Scientist: The binder covers a helical surface where nonpolar side chains lie among many acidic ones. The target is a histidine kinase/HSP90-like ATPase domain-containing protein from Bacillota, possibly just one domain of it.

Target sequence: MDELLSLRVALSPDVMTTVRLATGGLCSLVSLSYDDGEDCKVCVTESLLLLLRGGYASARVAFADGDELSVSVEGDGERGQGAGCEEDEIALALINALARGVVMERRDGAIAKITFTFGKQA

Starting minibinder: MSEEVFAEAERLLEEAISLFLKVLKGQVDEASEEAFRRVLEELYPIAEKLSPSYAEQVRNIAEESEGVSEKSMIELYRLIKRMLFSQ

Folding the sequences together gives this model.
Amino acid sequence: MDELLSLRVALSPDVMTTVRLATGGLCSLVSLSYDDGEDCKVCVTESLLLLLRGGYASARVAFADGDELSVSVEGDGERGQGAGCEEDEIALALINALARGVVMERRDGAIAKITFTFGKQA
Amino acid sequence: MSEEVFAEAERLLEEAISLFLKVLKGQVDEASEEAFRRVLEELYPIAEKLSPSYAEQVRNIAEESEGVSEKSMIELYRLIKRMLFSQ
């Protein structure tokens, strides 16, 4: 599994838009279907929002190519004063429905890392 | 996406969040079913302005779902998020 792109980003609306666009480009490069590419953008964005609501000011996003496209979204630095909310449950349900191999890592009761994969077109 | 279309889609997303939470809590009632239908009705013209594909997806959710459920709410939420990300 080869790393394609690793980003360290501030969790702000403009930067999330940039990450979403980069995700789209990478999904196209690794030959995800149109629908899977759009779903991947949703999953990445929802993961970033989960981290923001949990109190992170920045995140690391990594994409790796292998049998599937692997995506990792992890809180970066010290977690501030944030608490999860009911909206997190919706985001997690969506990510689990759209992506494969969803793994969530918690630190001190808060979600700190979300990983998932998307299959390539046969 | 125009500023007005984006704002309307975000408002509908907030309504969809409220409905989704009721589904996850097992608290769906007739008012929830009415709200689900209303969100779809209001979403359709927005989707139509953005893409025929989005309008078709709204129609598919309305016609193929048996009302508000985890499945239909996942599809609705997914669609609104795709619309917001389409720029």
């Amino acid at each position: 599994m080869d790393e394609l792109l690793s980003l360290r980003v501030a969790l702000s609306p403009d930067v999330m838009t940039t990450v979403r666009l980069a995700t789209g480009g990478l999904c196209s490069l690794v030959s995800l279907s149109y629908d899977d590419g759009e779903d991947c953008k949703v999953c990445v964005t929802e993961s970033l929002l989960l981290l923001l609501r949990g109190g992170y000011a920045s995140a690391r996003v990594a994409f790796a190519d292998g049998d599937e496209l692997s995506v990792s979204v992890e809180g970066d630095g010290e977690r501030g004063q944030g608490a999860g909310c009911e909206e997190d449950e919706i985001a997690l349900a969506l990510i689990n429905a759209l992506a494969r191999g969803v793994v969530m890592e918690r630190r001190d009761g808060a979600i700190a890392k979300i990983t998932f994969t998307f299959g390539k077109q046969a | 996406m125009s500023e007005e279309v984006f704002a309307e889609a975000e408002r509908l997303l907030e309504e969809a969040i409220s409905l989704f939470l009721k589904v996850l809590k097992g608290q769906v009632d007739e008012a929830s079913e009415e709200a689900f239908r209303r969100v779809l009705e209001e979403l359709y013209p927005i989707a139509e302005k953005l893409s025929p594909s989005y309008a078709e997806q709204v129609r598919n959710i309305a016609e193929e779902s048996e009302g508000v459920s985890e499945k239909s709410m996942i599809e609705l939420y997914r669609l609104i998020k795709r619309m917001l990300f389409s720029q």

Colleague: The structures and outcomes here all come from computational predictions assessed at the interface, so nothing is measured.

Scientist: What happens with Lys25Ala, in binder helix 1? The lysine forms a salt bridge with target Glu86.

Colleague: It is predicted to be very damaging, and the binder can no longer be placed reliably. Alanine cannot pair with an acid, so that bridge probably helps anchor the helix.

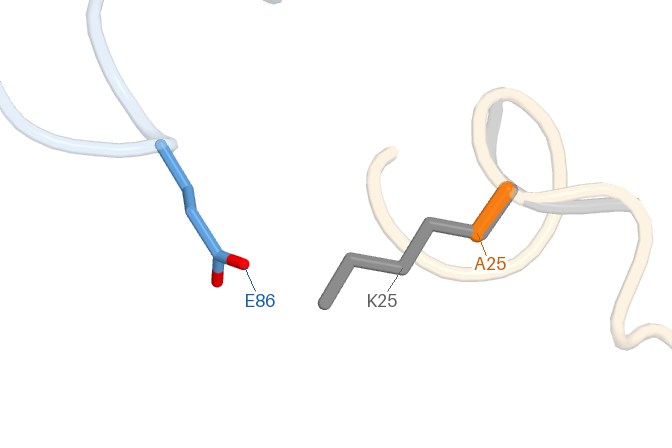
Lys25Ala overlaid on the earlier pose near target Glu86, with the old side chain gray, the new one orange and target residues blue. Only one of the repeated predictions is pictured each time, with dashes for its possible hydrogen bonds; some don't hold up in repeat predictions, and the text doesn't count them.

Scientist: And Lys25Ile with Ile74Val and Tyr77Asp? Besides the lysine's bridge, this involves helix 4, where Ile74 touches target Ala97 and Tyr77 lies against target Ile90 and Leu94.

Colleague: The set is expected to hurt badly, leaving the binding mode uncertain. Losing the bridge could suffice, though aspartate also seems ill suited to a nonpolar patch.

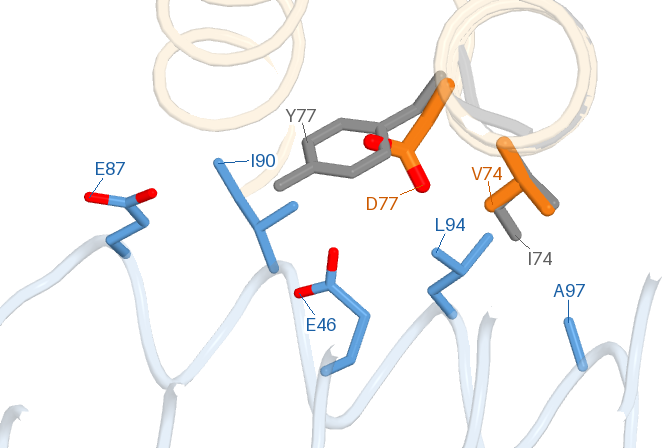
Tyr77Asp and Ile74Val overlaid on the earlier pose, with target Glu46, Glu87, Ile90, Leu94 and Ala97.

Scientist: What about Phe20Trp, Arg78Phe and Phe85Leu? Phe20 touches target Ile90, and Arg78 pairs with target Asp39 and contacts Leu98. Phe85 rests against target Arg20, Val42 and Thr45, its backbone hydrogen-bonding to that arginine.

Colleague: Heavy damage is predicted, with no dependable placement. A charge pair disappears and two nonpolar contacts change shape, so the cause cannot be isolated.

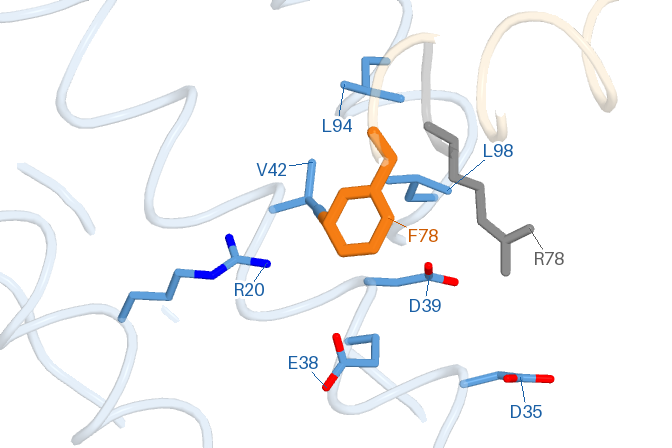
Arg78Phe with nearby target residues, including Asp39, Val42, Leu94 and Leu98.

Scientist: How does Leu21Lys fare? The leucine sits against target Glu86 and Ile90.

Colleague: It is expected to hurt severely, and no convincing complex emerges. Despite the nearby acid, this position probably needs a nonpolar side chain to cover Ile90.

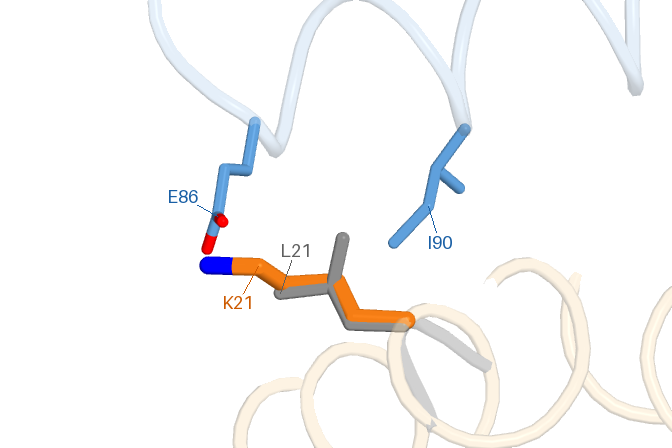
Leu21Lys overlaid on the earlier pose, with target Glu86 and Ile90.

Scientist: Suppose Leu21Ala comes with Ile74Leu and Arg78Tyr, changing the contacts with target Glu86 and Ile90, Ala97, and Asp39 and Leu98, respectively?

Colleague: That is predicted to be damaging. Ala21 keeps only Glu86, and Leu74 shifts to Leu94. Tyr78 hydrogen-bonds to Asp39 and touches Val42, Leu94 and Leu98, while binder Tyr77 gains hydrogen bonds to target Glu46 and Glu87. But binder Lys81 leaves target Val42, and both salt bridges to Asp39 go, from binder positions 78 and 82. Those losses, with less cover on Ile90, may outweigh the gains.

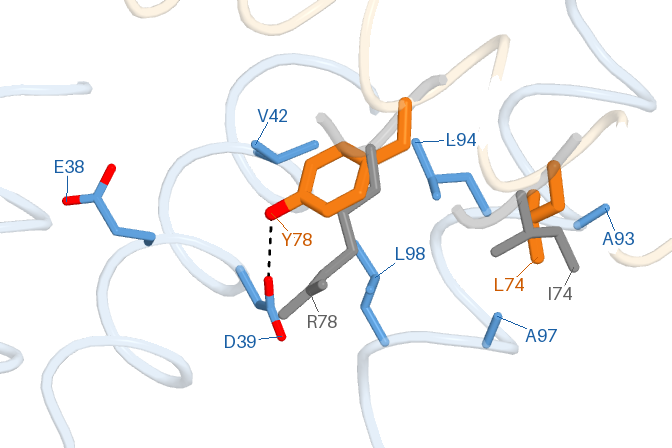
Arg78Tyr and Ile74Leu with target residues including Asp39, Val42, Leu94, Ala97 and Leu98.

Scientist: What of Phe20Val, Leu21Arg and Leu24Asn? All three original residues touch target Ile90, with Leu21 also reaching Glu86 and Leu24 reaching Glu89.

Colleague: Together they are expected to hurt greatly, and the binder's position becomes unclear. Smaller or polar side chains presumably dismantle the hydrophobic cluster around Ile90.

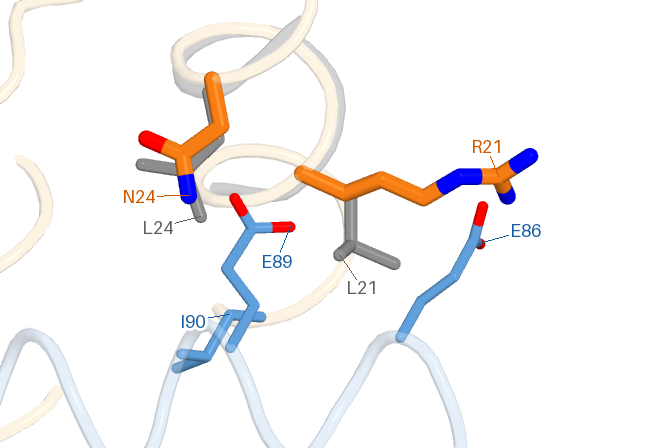
Leu21Arg and Leu24Asn overlaid on the earlier pose, with target Glu86, Glu89 and Ile90.

Scientist: And Phe20Tyr alone, adding a hydroxyl to the ring beside target Ile90?

Colleague: The mutation is predicted to be damaging. Tyrosine still touches Ile90, so the contacts don't explain it, though burying a hydroxyl may be costly.

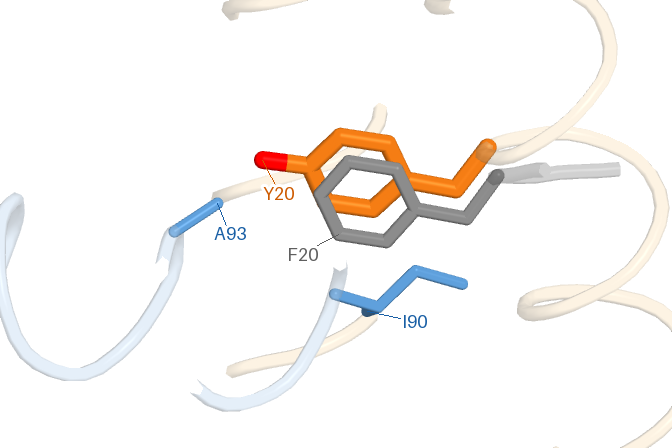
Phe20Tyr with target Ile90 and Ala93.

Scientist: What does Lys81Ile do? This helix 4 lysine touches target Val42 and forms a salt bridge with Glu46.

Colleague: It is predicted to be tolerated, about level with the running best, which remains the starting design. Isoleucine keeps Val42 but loses Glu46. Binder Ile74 gains target Leu94, and binder Arg82 loses its bridge to target Asp35. Nonpolar contact may offset the lost charge pairs.

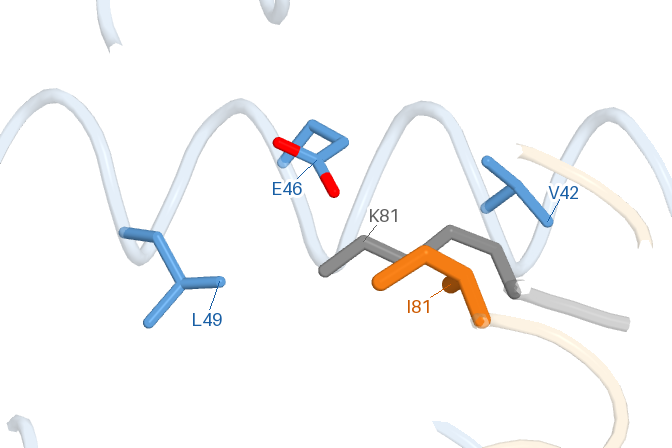
Lys81Ile with target Val42, Glu46 and Leu49.

Scientist: How about Leu24Gly, Lys81Tyr and Arg82Gln? Leu24 meets target Glu89 and Ile90, and Lys81 meets Val42 and Glu46. Arg82 bridges to target Asp35 and Asp39, hydrogen-bonds to the Asp35 backbone and touches Glu38.

Colleague: The trio is expected to hurt badly, with no trustworthy arrangement of the complex. Glycine removes a nonpolar contact and can weaken a helix, while two positive charges facing acids vanish. Any of these could contribute.

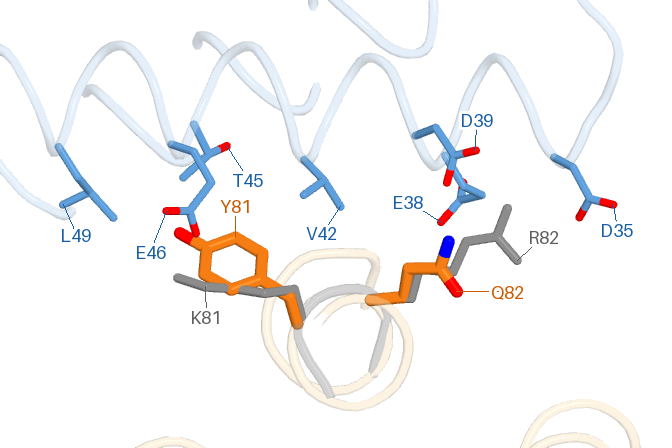
Lys81Tyr and Arg82Gln overlaid on the earlier pose, with target residues including Asp35, Asp39, Val42 and Glu46.

Scientist: And Leu24Glu, Tyr77Phe and Arg82Ser? Leu24 and Tyr77 flank target Ile90, and Arg82 holds the two target aspartates.

Colleague: This too is predicted to be highly damaging, and the docking is uncertain. Glutamate may be repelled by target Glu89, and serine cannot replace arginine's bridges. The effect of Tyr77Phe cannot be separated out.

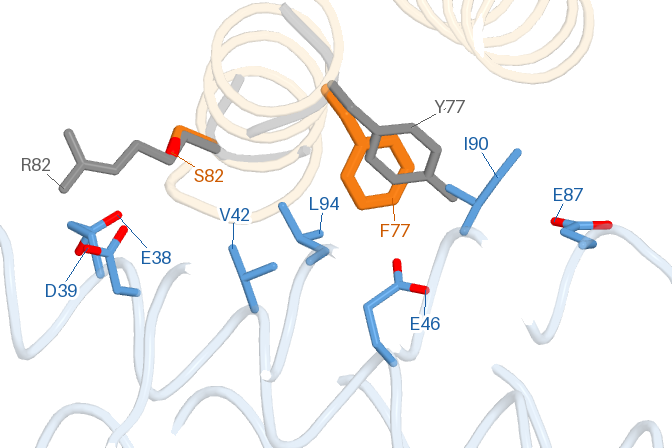
Tyr77Phe and Arg82Ser overlaid on the earlier pose, with target residues including Glu38, Asp39, Ile90 and Leu94.

Scientist: What about Ala9Leu, Leu21Ile and Phe85Asp? Ala9 has no steady target contact, Leu21 meets target Glu86 and Ile90, and Phe85 covers Arg20, Val42 and Thr45.

Colleague: They are expected to hurt a great deal, with no reliable fit. Replacing the ring over Val42 with a small acid is a plausible cause, but it is not tested alone.

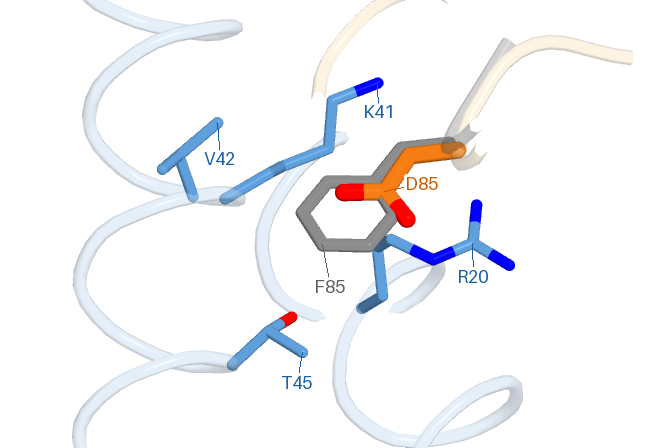
Phe85Asp overlaid on the earlier pose, with target Arg20, Lys41, Val42 and Thr45.

Scientist: Consider Ile17Gln, Phe20Leu and Lys81Gln. Ile17 and Phe20 both touch target Ile90, while Lys81 meets Val42 and Glu46.

Colleague: The combination is predicted to be damaging. Gln17 only grazes Ile90, Leu20 keeps it, and Gln81 retains just Val42. Binder Leu24 and Ile74 gain target Ala93 and Leu94, respectively. Since the Glu46 bridge seems dispensable, thinner packing around Ile90 is the likelier explanation.

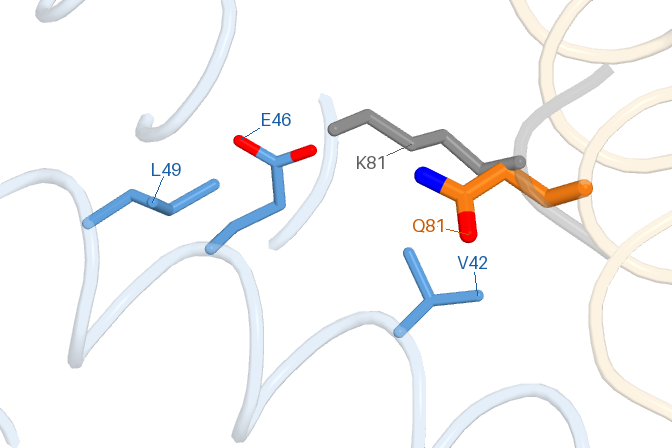
Lys81Gln with target Val42, Glu46 and Leu49.

Scientist: What happens with Ser53Arg, in helix 3? The serine makes no lasting contact with the target.

Colleague: It is expected to help, and it becomes part of the running best. Arginine lies against target Tyr34 and forms a salt bridge with Asp35, although binder Phe85 loses its backbone hydrogen bond. The long, positive side chain apparently extends the interface to a place serine cannot reach.

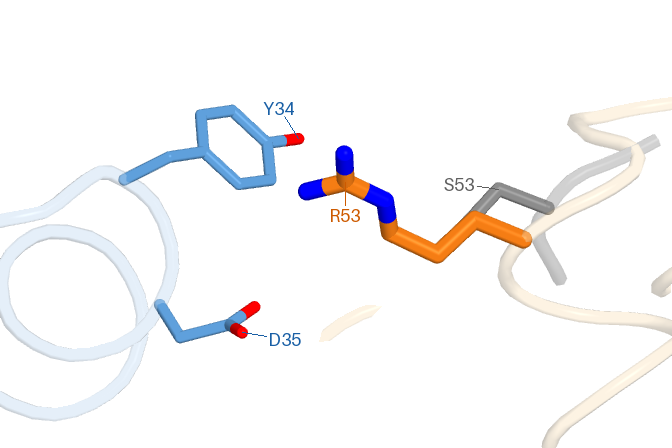
Ser53Arg with target Tyr34 and Asp35.

Scientist: On that design, what about Asn60Arg, another helix 3 position without a steady target contact?

Colleague: It is predicted to be tolerated, making no real difference, and is not kept. This arginine finds no partner, suggesting that added charge alone is not enough.

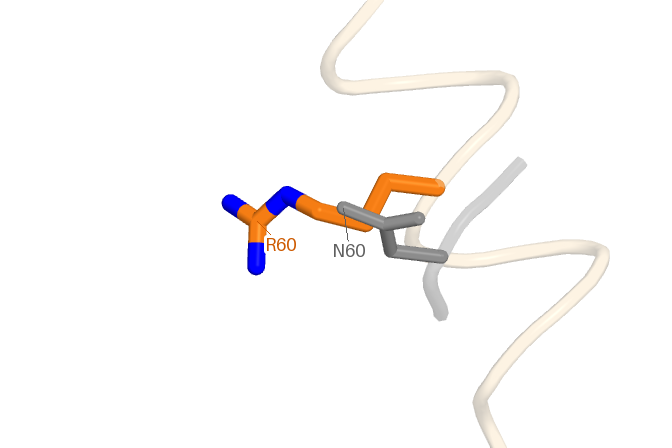
Asn60Arg, with no target residue close enough to be drawn.

Scientist: And Ile74Trp, where the isoleucine touches target Ala97?

Colleague: That is expected to hurt substantially. Tryptophan contacts Ala93 and Leu94 instead. Binder Tyr54 gains a hydrogen bond to target Glu38, and binder Lys81 gains target Leu94 and a bridge to Glu87. However, binder Ile17, Leu24 and Phe85 lose target Ile90, Glu89 and Arg20, respectively. The bulky ring probably shifts the binder out of its fit.

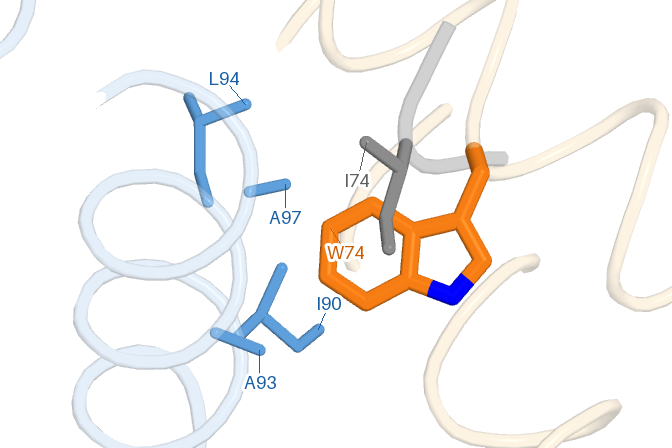
Ile74Trp with target Ile90, Ala93, Leu94 and Ala97.

Scientist: What about Ile17Lys, Leu21Ile and Glu34Arg? In the running best, Ile17 touches target Glu87 and Ile90, and Leu21 touches Glu86 and Ile90. Binder Glu34, in helix 2, has no steady target contact.

Colleague: This trial is predicted to be advantageous, and all three mutations are kept. Lys17 retains both contacts and adds a salt bridge to Glu87, Ile21 preserves leucine's contacts, and Arg34 has no steady partner. Lysine may suit this spot because its carbon chain covers Ile90 while its tip reaches the acid, but no mutation can take sole credit.

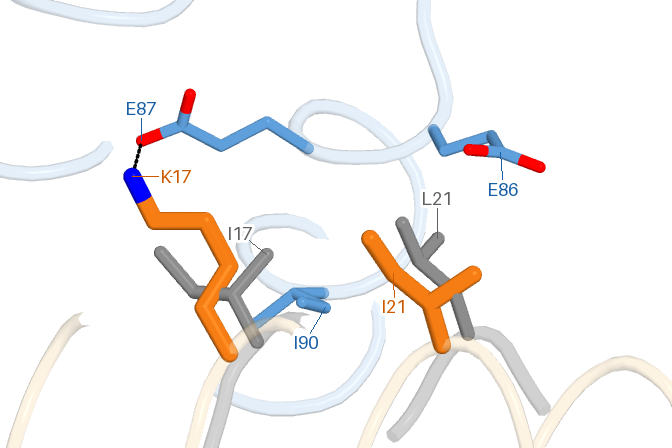
Ile17Lys and Leu21Ile with target Glu86, Glu87 and Ile90.

Scientist: Which design is best overall?

Colleague: The one carrying Ile17Lys, Leu21Ile, Glu34Arg and Ser53Arg. Its interface is confidently modelled and predicted to be far better than the starting one.

Final sequence: MSEEVFAEAERLLEEAKSLFIKVLKGQVDEASERAFRRVLEELYPIAEKLSPRYAEQVRNIAEESEGVSEKSMIELYRLIKRMLFSQ

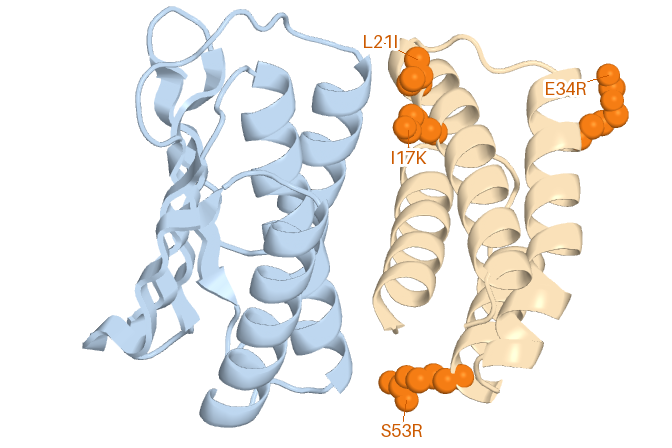
The final complex, with the target pale blue, the binder pale orange and side chains that differ from the start as orange spheres.

Scientist: So what does this target want from a binder?

Colleague: The predictions favor nonpolar packing bordered by positive charges that reach specific acids. Around target Ile90, they favor binder Phe20, leucine or isoleucine at 21, Leu24 and Tyr77. Binder Ile74 suits target Ala97, and Phe85 covers target Val42 and Thr45, while position 81 accepts lysine or isoleucine.

For the charges, they favor binder Lys25 at target Glu86, Lys17 at Glu87, Arg53 at Asp35, Arg78 at Asp39, and Arg82 at both aspartates. Support is clearest for Lys25 and Arg53, whose positions are changed singly. The predictions argue against removing the Lys25 charge, putting lysine at 21, tyrosine at 20 or tryptophan at 74, and, less certainly, placing acids on the nonpolar contacts.